# Reshaping a minibinder against a Macrostomum lignano protein

The starting design is a 66-residue minibinder that rests two helices and a short strand against the translation initiation factor 5A-like N-terminal domain-containing protein of Macrostomum lignano.

Target: MASSRRSKAVHSEIKMETAADSADEGLRYDNVRCSELRVKGFVLIGGRPCKIVEMSSSKTGKHGSCKIHLVAIDVFTGKKRVTANTSSDVVQVPLVEKRECQLVRIVMNNDDDSRDPGQLLVAEKSGSTATVGLCPDKAAQLLEATRHCIRDDNEYPVIVTVMSAMGEEAAVAVRRARERGK

Starting design: MSPEEMLRELEAAGVSPENIRLFRRYIEKAREGRIDRKFLESLYEFILALARRGREGGNFFWIAFQ

The two are predicted to dock like this:
Amino acid sequence: MASSRRSKAVHSEIKMETAADSADEGLRYDNVRCSELRVKGFVLIGGRPCKIVEMSSSKTGKHGSCKIHLVAIDVFTGKKRVTANTSSDVVQVPLVEKRECQLVRIVMNNDDDSRDPGQLLVAEKSGSTATVGLCPDKAAQLLEATRHCIRDDNEYPVIVTVMSAMGEEAAVAVRRARERGK
Amino acid sequence: MSPEEMLRELEAAGVSPENIRLFRRYIEKAREGRIDRKFLESLYEFILALARRGREGGNFFWIAFQ
């Protein structure tokens, strides 16, 4: 219950007016009716940003009310999640942002106990670098795509699409630039 | 292809001892289910492709330890 946006009510009050509240700036979402969701759209399930891969509905009674079944994939972990709601239920849709970065290097994980396959070091348009994770669900696919992008003499940069939602981010796509700097 | 065959191919292609050690560690991760076998295969193909192009001389520009 206390995991709402006002979790840690006592501690939140102590840190009012501080940059600590900026930690919530990455936790943006909208409240929408479940009937507004669409396949390929996003929804929070258990607080996790998920991409909807299947939707089905069944009538639950009169006057157009229906039960909506969702199958979705956690964007960052790849874990499948399912839920059921009525069409009028309010659900949360995360703010999902994408940005393109230039691939600098692939970083392999030195921790033997980690399930993290590795990370990408990327250069942002600002010139700064960032490290973004490879979703385990997509890691092999992204590495293969990277291999195909650099197969020739590497005349063009490799472009990484980074997706951000709910305070997390990860690489979701890789492509060869069409022109230098593009 | 078996992981042992993968290692032999990487060694034959002139992959650095450091990247061979990295790959051995990823073989063990895959055996223990901590990473997908498909990721291990993709990593193998990636390292091999770089080595065959002669661009690394056993030194992989795109791969680093954390």
């Amino acid at each position: 219950m206390a995991s709402s946006r006002r979790s840690k009510a006592v501690h939140s009050e102590i840190k009012m007016e501080t940059a600590a509240d900026s930690a919530d700036e990455g936790l943006r979402y909208d409240n929408v009716r479940c009937s507004e969701l669409r396949v390929k759209g996003f929804v929070l399930i258990g607080g996790r940003p998920c991409k909807i891969v299947e939707m089905s509905s069944s009538k639950t009674g009169k006057h157009g009310s229906c039960k909506i079944h969702l199958v979705a994939i956690d964007v960052f972990t790849g874990k499948k999640r399912v839920t059921a709601n009525t069409s009028s239920d309010v659900v949360q849709v995360p703010l999902v942002e994408k940005r393109e970065c230039q691939l600098v290097r692939i970083v392999m994980n030195n921790d033997d106990d980690s399930r993290d396959p590795g990370q990408l070091l990327v250069a942002e348009k600002s010139g700064s670098t960032a490290t973004v994770g490879l979703c385990p669900d997509k890691a092999a696919q992204l590495l293969e795509a990277t291999r195909h992008c650099i197969r020739d003499d590497n005349e063009y940069p490799v472009i990484v699409t980074v997706m951000s939602a709910m305070g997390e981010e990860a690489a979701v796509a890789v492509r060869r630039a069409r022109e230098r700097g593009k | 292809m078996s992981p042992e065959e993968m290692l032999r191919e990487l060694e034959a292609a002139g992959v650095s001892p450091e990247n061979i050690r990295l790959f051995r560690r990823y073989i063990e991760k895959a055996r223990e289910g901590r990473i997908d076998r498909k990721f291990l295969e993709s990593l193998y193909e990636f390292i091999l492709a770089l080595a065959r192009r002669g661009r690394e001389g056993g030194n992989f520009f795109w791969i680093a330890f954390q």

In what follows, residues numbered above 100 are the target's and the rest are the binder's. The binder's second helix meets Met108 and the acidic loop beyond it, its third lies along the target helix bearing Leu143 and Arg147, and its strand pairs with the backbone of Ile106 and Met108. All structures and binding outcomes here are computed, not measured.

## Round 1: Asn39, Gln45

Q: Phe39 nestles among Pro117, Ala139, Ala140 and Leu143, while Glu45 leans on Arg147. What happens with asparagine in place of Phe39 and glutamine in place of Glu45?

A: Predicted affinity is far lower, with no reliable placement of the binder. Small, polar asparagine probably cannot cover that hydrophobic patch. The start remains the working design.

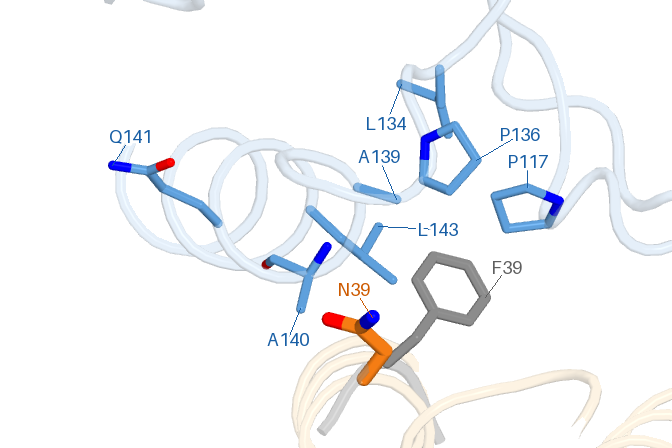
Asn39 (orange) replacing phenylalanine (gray), overlaid on the earlier pose beside target Pro117 and Leu143 (blue). Here and below, any dashes link polar atoms that lie close in one sampled model; the discussion ignores those that don't recur across predictions.

## Round 2: Leu46, Ile53, Ser64

Q: Phe46 touches Ile106, Leu143, Thr146, Arg147 and Ile150; Arg53 bonds to backbone at 150–152 and salt-bridges Asp153; Ala64 pairs with the target strand. What about leucine in place of Phe46, isoleucine in place of Arg53 and serine in place of Ala64?

A: The modelled interface improves, and this becomes the working design. Leu46 meets Arg147, Ile53 grazes Ile150 and Asp152, and Ser64 contacts Val107 and Met108. These sparser contacts do not explain the gain.

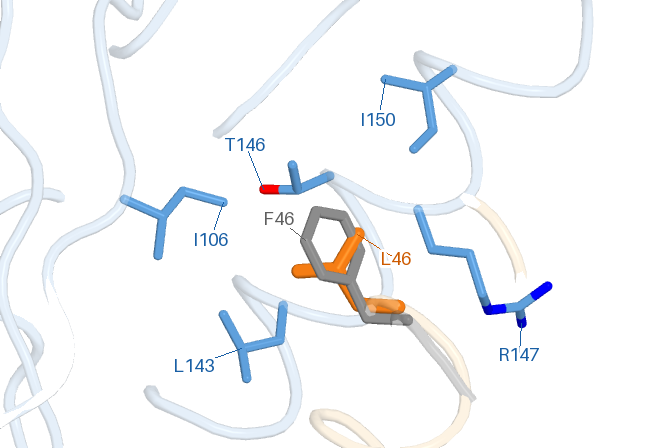
Leu46 replacing phenylalanine near target Leu143, Arg147 and Ile150.

## Round 3: Trp38, Tyr39, His65

Q: Lys38 touches Ala140, Phe39 its hydrophobic patch, and Phe65 Asn110. How do tryptophan in place of Lys38, tyrosine in place of Phe39 and histidine in place of Phe65 fare?

A: The variant is predicted to bind worse and is dropped. Trp38 hydrogen-bonds to Glu144 and Tyr39 to Pro117's backbone, but the binder shifts, His65 lands near Glu155, and Lys29 loses its Asn109 bond. The rearrangement may outweigh the new bonds.

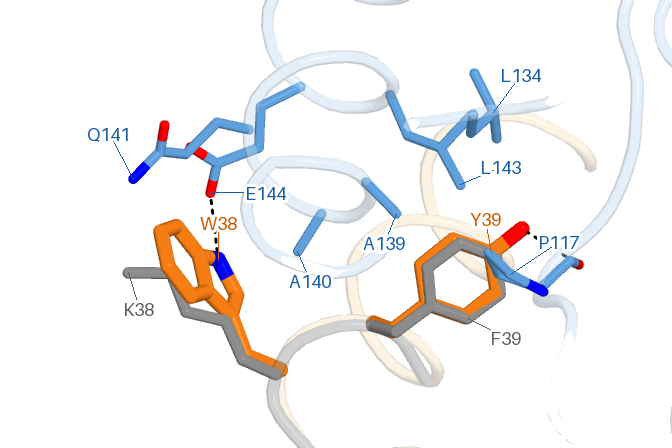
Replacements Tyr39 and Trp38 near target Pro117, Ala140 and Glu144.

## Round 4: Pro22, Lys34, Ile42

Q: Leu22 touches Met108; Arg34 and Ser42 bond to the backbones of Asp112 and Ala140, respectively. What follows from proline in place of Leu22, lysine in place of Arg34 and isoleucine in place of Ser42?

A: The modelled interface deteriorates, so none is kept. Lys34 salt-bridges Asp113, but Ile42 loses serine's bond and Pro22 leaves Met108. Proline may also strain the helix.

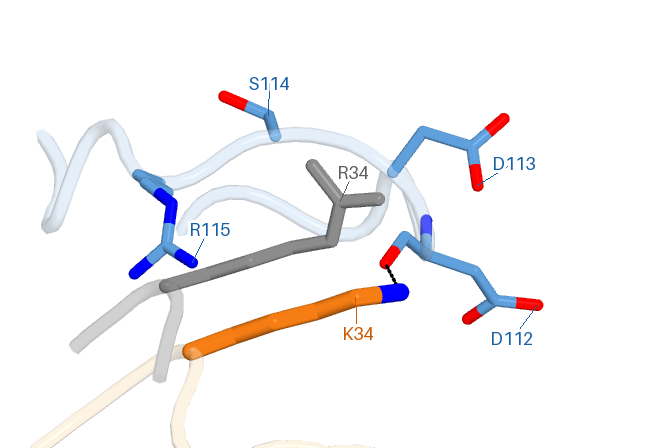
Lys34 replacing arginine near target Asp112 and Asp113.

## Round 5: Glu29, Ile43, Ile50

Q: Lys29 bonds to backbone at Asn109 and Asp111, Leu43 touches Met108 and Leu143, and Leu50 meets Ile150. What about glutamate in place of Lys29 and isoleucine in place of both leucines?

A: By the model, binding is far less likely, and no convincing complex forms. The acidic loop plausibly repels Glu29, though the isoleucines could contribute. The working design stands.

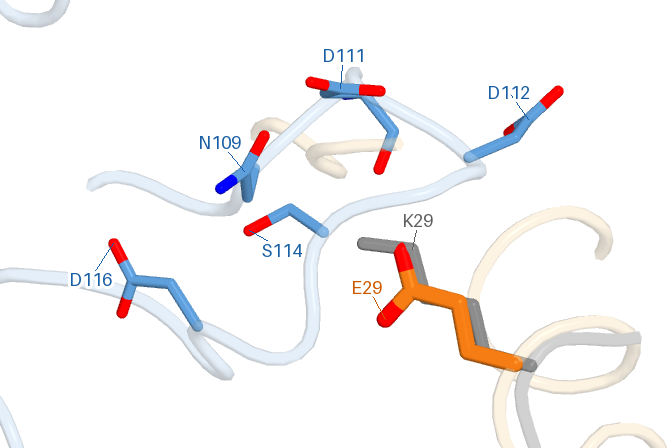
Glu29 replacing lysine, overlaid on the earlier pose near target Asp111 and Asp112.

## Round 6: Glu46, Thr64, Ser66

Q: Leu46 contacts Arg147; Ser64, Val107 and Met108; Gln66, Asp111. How do glutamate in place of Leu46, threonine in place of Ser64 and serine in place of Gln66 perform?

A: They are predicted to diminish binding sharply and are discarded. The pose is uncertain, but a charge at 46 may suit its largely nonpolar surroundings poorly, despite Arg147.

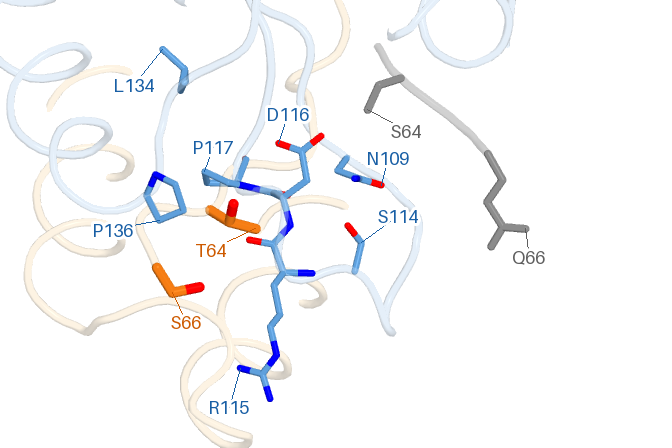
Replacements Thr64 and Ser66, overlaid on the earlier pose, with target Asn109, Asp116 and Pro117.

## Round 7: Arg26, Glu39

Q: Tyr26 covers Met108 and, like Phe39, presses against Pro117. What comes of arginine in place of Tyr26 and glutamate in place of Phe39?

A: Predicted affinity is much lower, without a dependable pose, so both rings stay. Burying charges against nonpolar surface is probably costly.

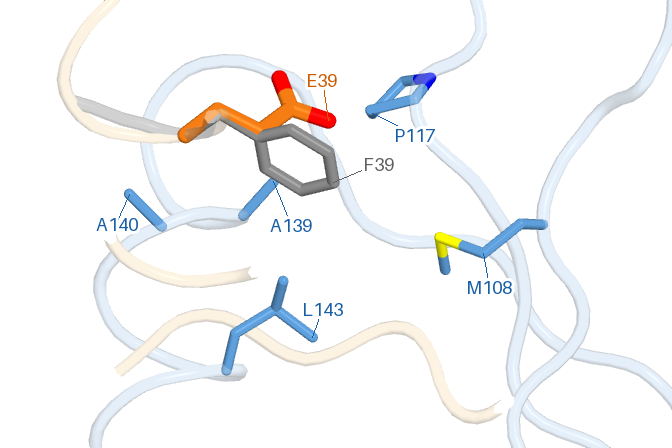
Glu39 replacing phenylalanine, overlaid on the earlier pose near target Pro117 and Leu143.

## Round 8: Met49, Tyr53, Val59

Q: Ala49 touches Arg147, Ile53 grazes Ile150 and Asp152, and Asn59 brushes Val104. What about methionine in place of Ala49, tyrosine in place of Ile53 and valine in place of Asn59?

A: Predicted binding hardly moves, and nothing carries forward. Met49 reaches Ile150 and Arg151, and Tyr53 bonds to Arg151, while Val59 has no steady partner. Losses elsewhere, including Leu22's contact with Met108, may offset the gains.

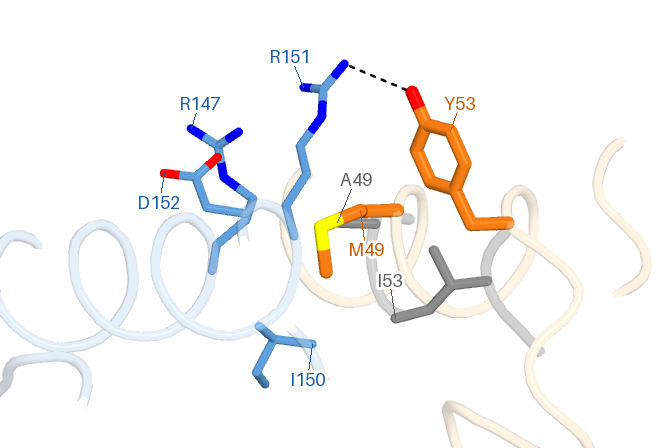
Replacements Met49 and Tyr53 near target Arg147 and Arg151.

## Round 9: Phe29, Met42, Asp46

Q: Lys29 and Ser42 bond to target backbone, and Leu46 meets Arg147. What happens with phenylalanine in place of Lys29, methionine in place of Ser42 and aspartate in place of Leu46?

A: This variant is predicted to bind far worse, finds no clear position and is set aside. Losing hydrogen-bond donors and putting an acid at 46 could both matter.

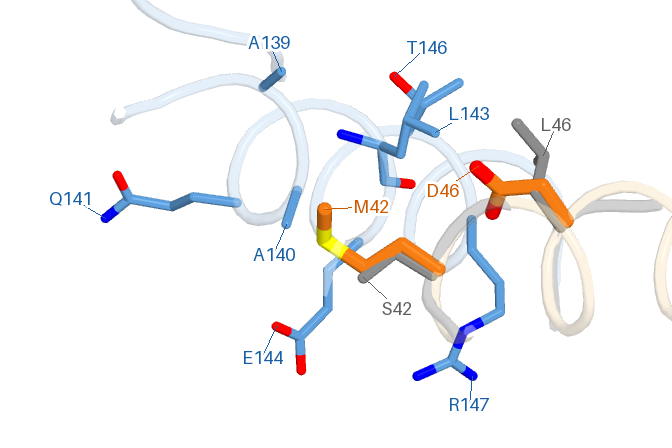
Replacements Met42 and Asp46, overlaid on the earlier pose near target Ala140, Leu143 and Arg147.

## Round 10: Met60, Gly61

Q: Phe60 lies against Leu103 and Ile106, and Phe61 against Arg105. How do methionine in place of Phe60 and glycine in place of Phe61 fare?

A: The pair is predicted to boost binding and joins the working design. Met60 makes no lasting contact, but Gly61's backbone bonds to Arg105, and Trp62 now reaches Leu103, Val104 and Ile150. A less bulky, more flexible loop may let the tryptophan settle.

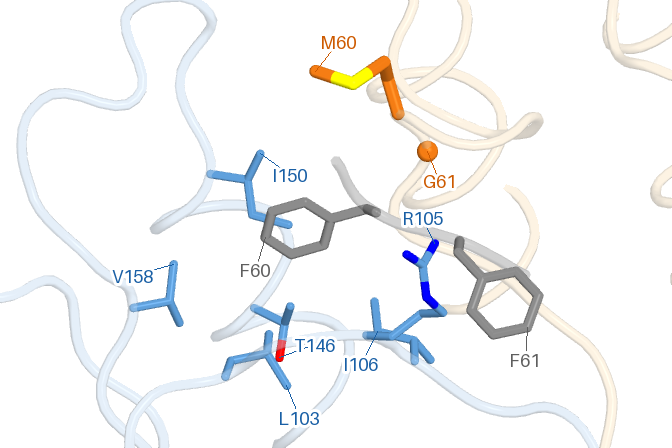
Replacements Gly61 and Met60 near target Leu103, Arg105 and Ile106.

## Round 11: Met22, Tyr65

Q: Leu22 touches Met108, and Phe65 touches Asn110. What about methionine in place of Leu22 and tyrosine in place of Phe65?

A: Predicted affinity is about level, and neither is adopted. Met22 keeps Met108 and Tyr65 bonds to Asn110, while Gln66 loses its Gln119 bond, perhaps an even trade.

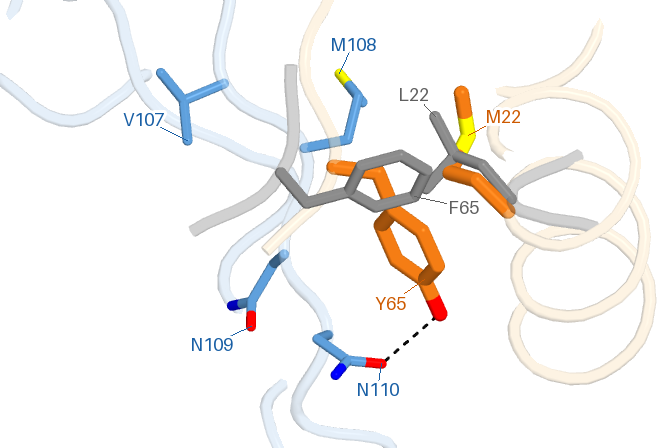
Replacements Tyr65 and Met22 near target Met108 and Asn110.

## Round 12: Phe43, Ala66

Q: Leu43 spans Met108 and Leu143; Gln66 bonds to Gln119 and Met108's backbone. What follows from phenylalanine in place of Leu43 and alanine in place of Gln66?

A: The modelled interface is about as good, so the working design stays. Phe43 retains only Met108, and Ala66 pairs with Met108 and Asn110. Backbone pairing here apparently needs no long side chain.

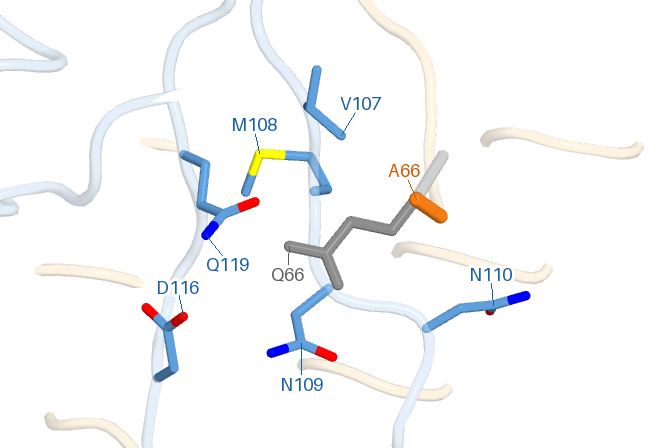
Ala66 replacing glutamine near target Met108, Asn110 and Gln119.

## Round 13: Asn45, Pro49, Glu66

Q: Glu45 and Ala49 touch Arg147, while Gln66 bonds to Met108 and Gln119. How do asparagine in place of Glu45, proline in place of Ala49 and glutamate in place of Gln66 perform?

A: Binding is less likely, by the model, and all are dropped. Asn45 only skims the target, Pro49 loses Arg147, Leu50 loses Ile150, and Glu66 keeps just its backbone pairing. Proline may distort the third helix.

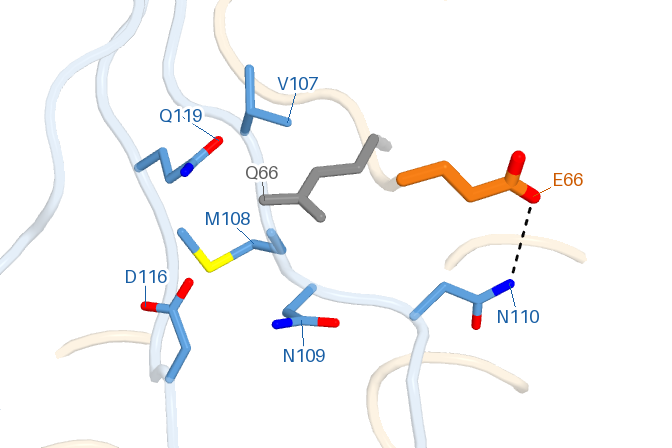
Glu66 replacing glutamine near target Met108, Asp116 and Gln119.

## Round 14: Lys39, Phe46, Arg62

Q: Phe39's patch now includes Leu134; Leu46 meets Arg147; Trp62 covers Leu103, Val104 and Ile150. What about lysine in place of Phe39, phenylalanine in place of Leu46 and arginine in place of Trp62?

A: The modelled interface deteriorates severely, leaving no trustworthy pose, and nothing is kept. The start accommodates Phe46, so charges on two hydrophobic patches are the likelier cause.

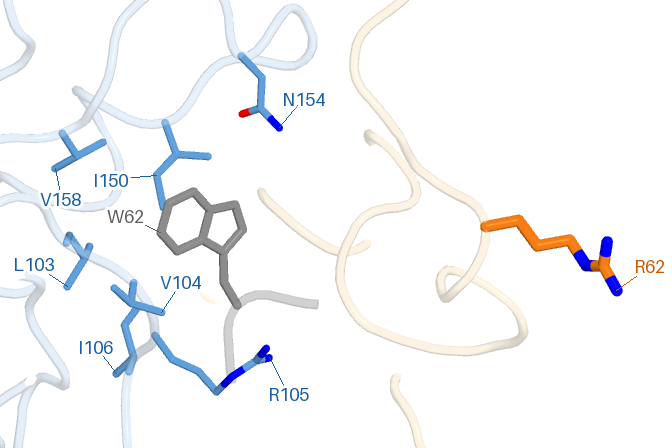
Arg62 replacing tryptophan, overlaid on the earlier pose near target Leu103, Val104 and Ile150.

## Round 15: Ile22, Trp39

Q: Leu22 rests on Met108, and Phe39 sits between Pro117 and Leu143. What comes of isoleucine in place of Leu22 and tryptophan in place of Phe39?

A: Predicted affinity is far lower, and both are rejected. Trp39 bonds to Pro117's backbone, but Tyr26 loses Pro117, Lys29 loses Asn109, and Ile22 trades Met108 for Asn110. The larger ring may crowd out Tyr26.

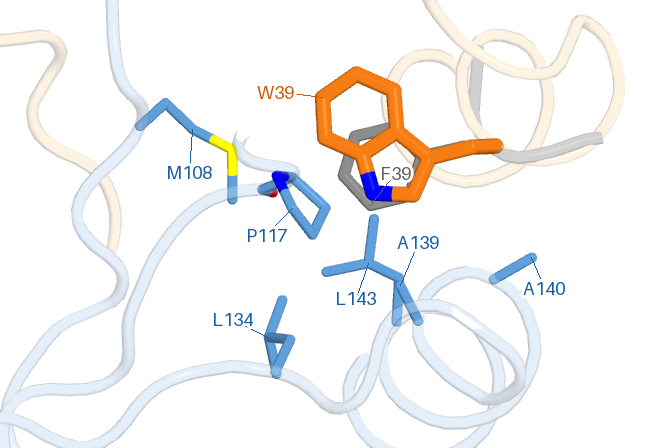
Trp39 replacing phenylalanine near target Met108, Pro117 and Leu143.

## Round 16: Arg29, Phe62

Q: Lys29 holds the acidic loop, and Trp62 spans Leu103, Val104 and Ile150. How do arginine in place of Lys29 and phenylalanine in place of Trp62 fare?

A: The variant is predicted to bind similarly and is not adopted. Arg29 keeps the Asn109 bond and salt-bridges Asp112; Phe62 retains Ile150 and backbone pairing with Ile106. Conserving charge and aromatic character seems sufficient.

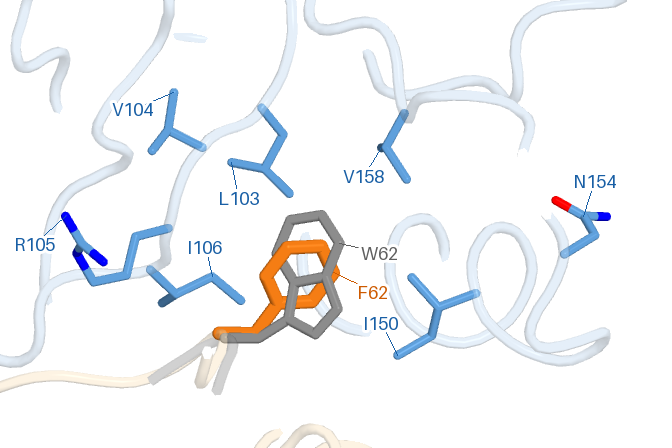
Phe62 replacing tryptophan near target Leu103, Ile106 and Ile150.

## Round 17: Ser26, Tyr46, His66

Q: Tyr26 covers Met108 and bonds to backbone at Asn109 and Pro117, Leu46 touches Arg147, and Gln66 holds Met108 and Gln119. What about serine in place of Tyr26, tyrosine in place of Leu46 and histidine in place of Gln66?

A: Together they are predicted to diminish binding greatly, with no settled pose, and are discarded. Serine is probably too short to do Tyr26's job, though its effect is not isolated.

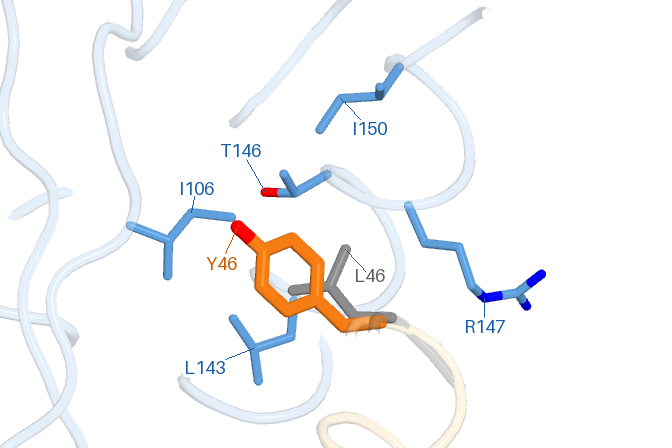
Tyr46 replacing leucine, overlaid on the earlier pose near target Leu143 and Arg147.

## Round 18: Tyr45, Phe53, Lys55

Q: Glu45 touches Arg147, Ile53 meets Asp152, and Arg55 brushes Asn154. What happens with tyrosine in place of Glu45, phenylalanine in place of Ile53 and lysine in place of Arg55?

A: Predicted affinity is essentially unchanged, and the working design stands. Tyr45 keeps Arg147, Phe53 spreads across residues 150–152, and Lys55 bonds to Arg151, Asp153 and Asn154. Why these additions bring no gain is unclear.

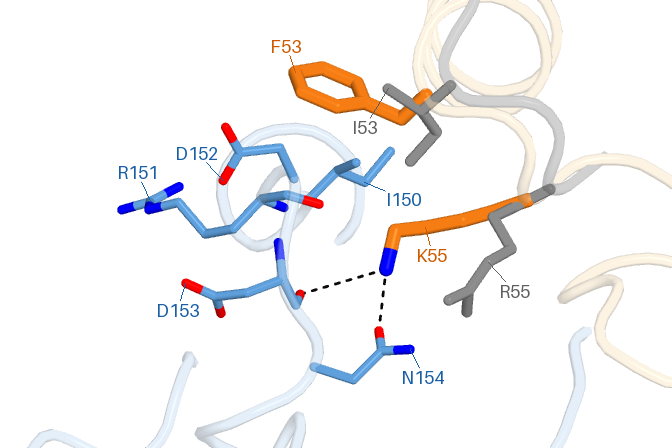
Replacements Lys55 and Phe53 near target Arg151, Asp153 and Asn154.

## The resulting design

The best design combines Leu46, Ile53 and Ser64 from round 2 with Met60 and Gly61 from round 10. It is predicted to bind far better than the start, with a confidently modelled interface.

Final design: MSPEEMLRELEAAGVSPENIRLFRRYIEKAREGRIDRKFLESLYELILALARIGREGGNMGWISFQ

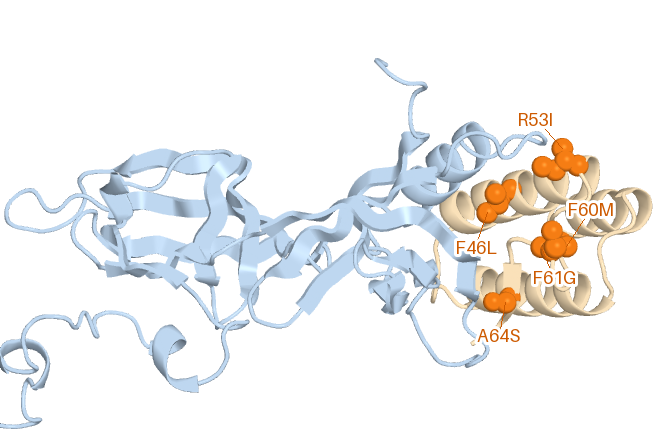
The final complex, with target pale blue, binder pale orange and changed side chains as orange spheres.

## What this target wants

The predictions favor a hydrophobic center on the target's Met108, Pro117 and Leu143, supplied by binder Tyr26 and Phe39 with nonpolar support at 22 and 43. They favor positive side chains at 25, 29 and 34 facing the acidic loop, and leucine at 46. Along the target strand, they favor backbone pairing from 62, 64 and 66, with an aromatic ring at 62 following a flexible loop.

Extra contacts around binder position 53 bring no predicted gain. Because replacements come in groups, the cautions are inferences: the model disfavors designs with polar, charged or larger residues at 39, loss of Tyr26, acids at 29 or 46, or proline within the contacting helices.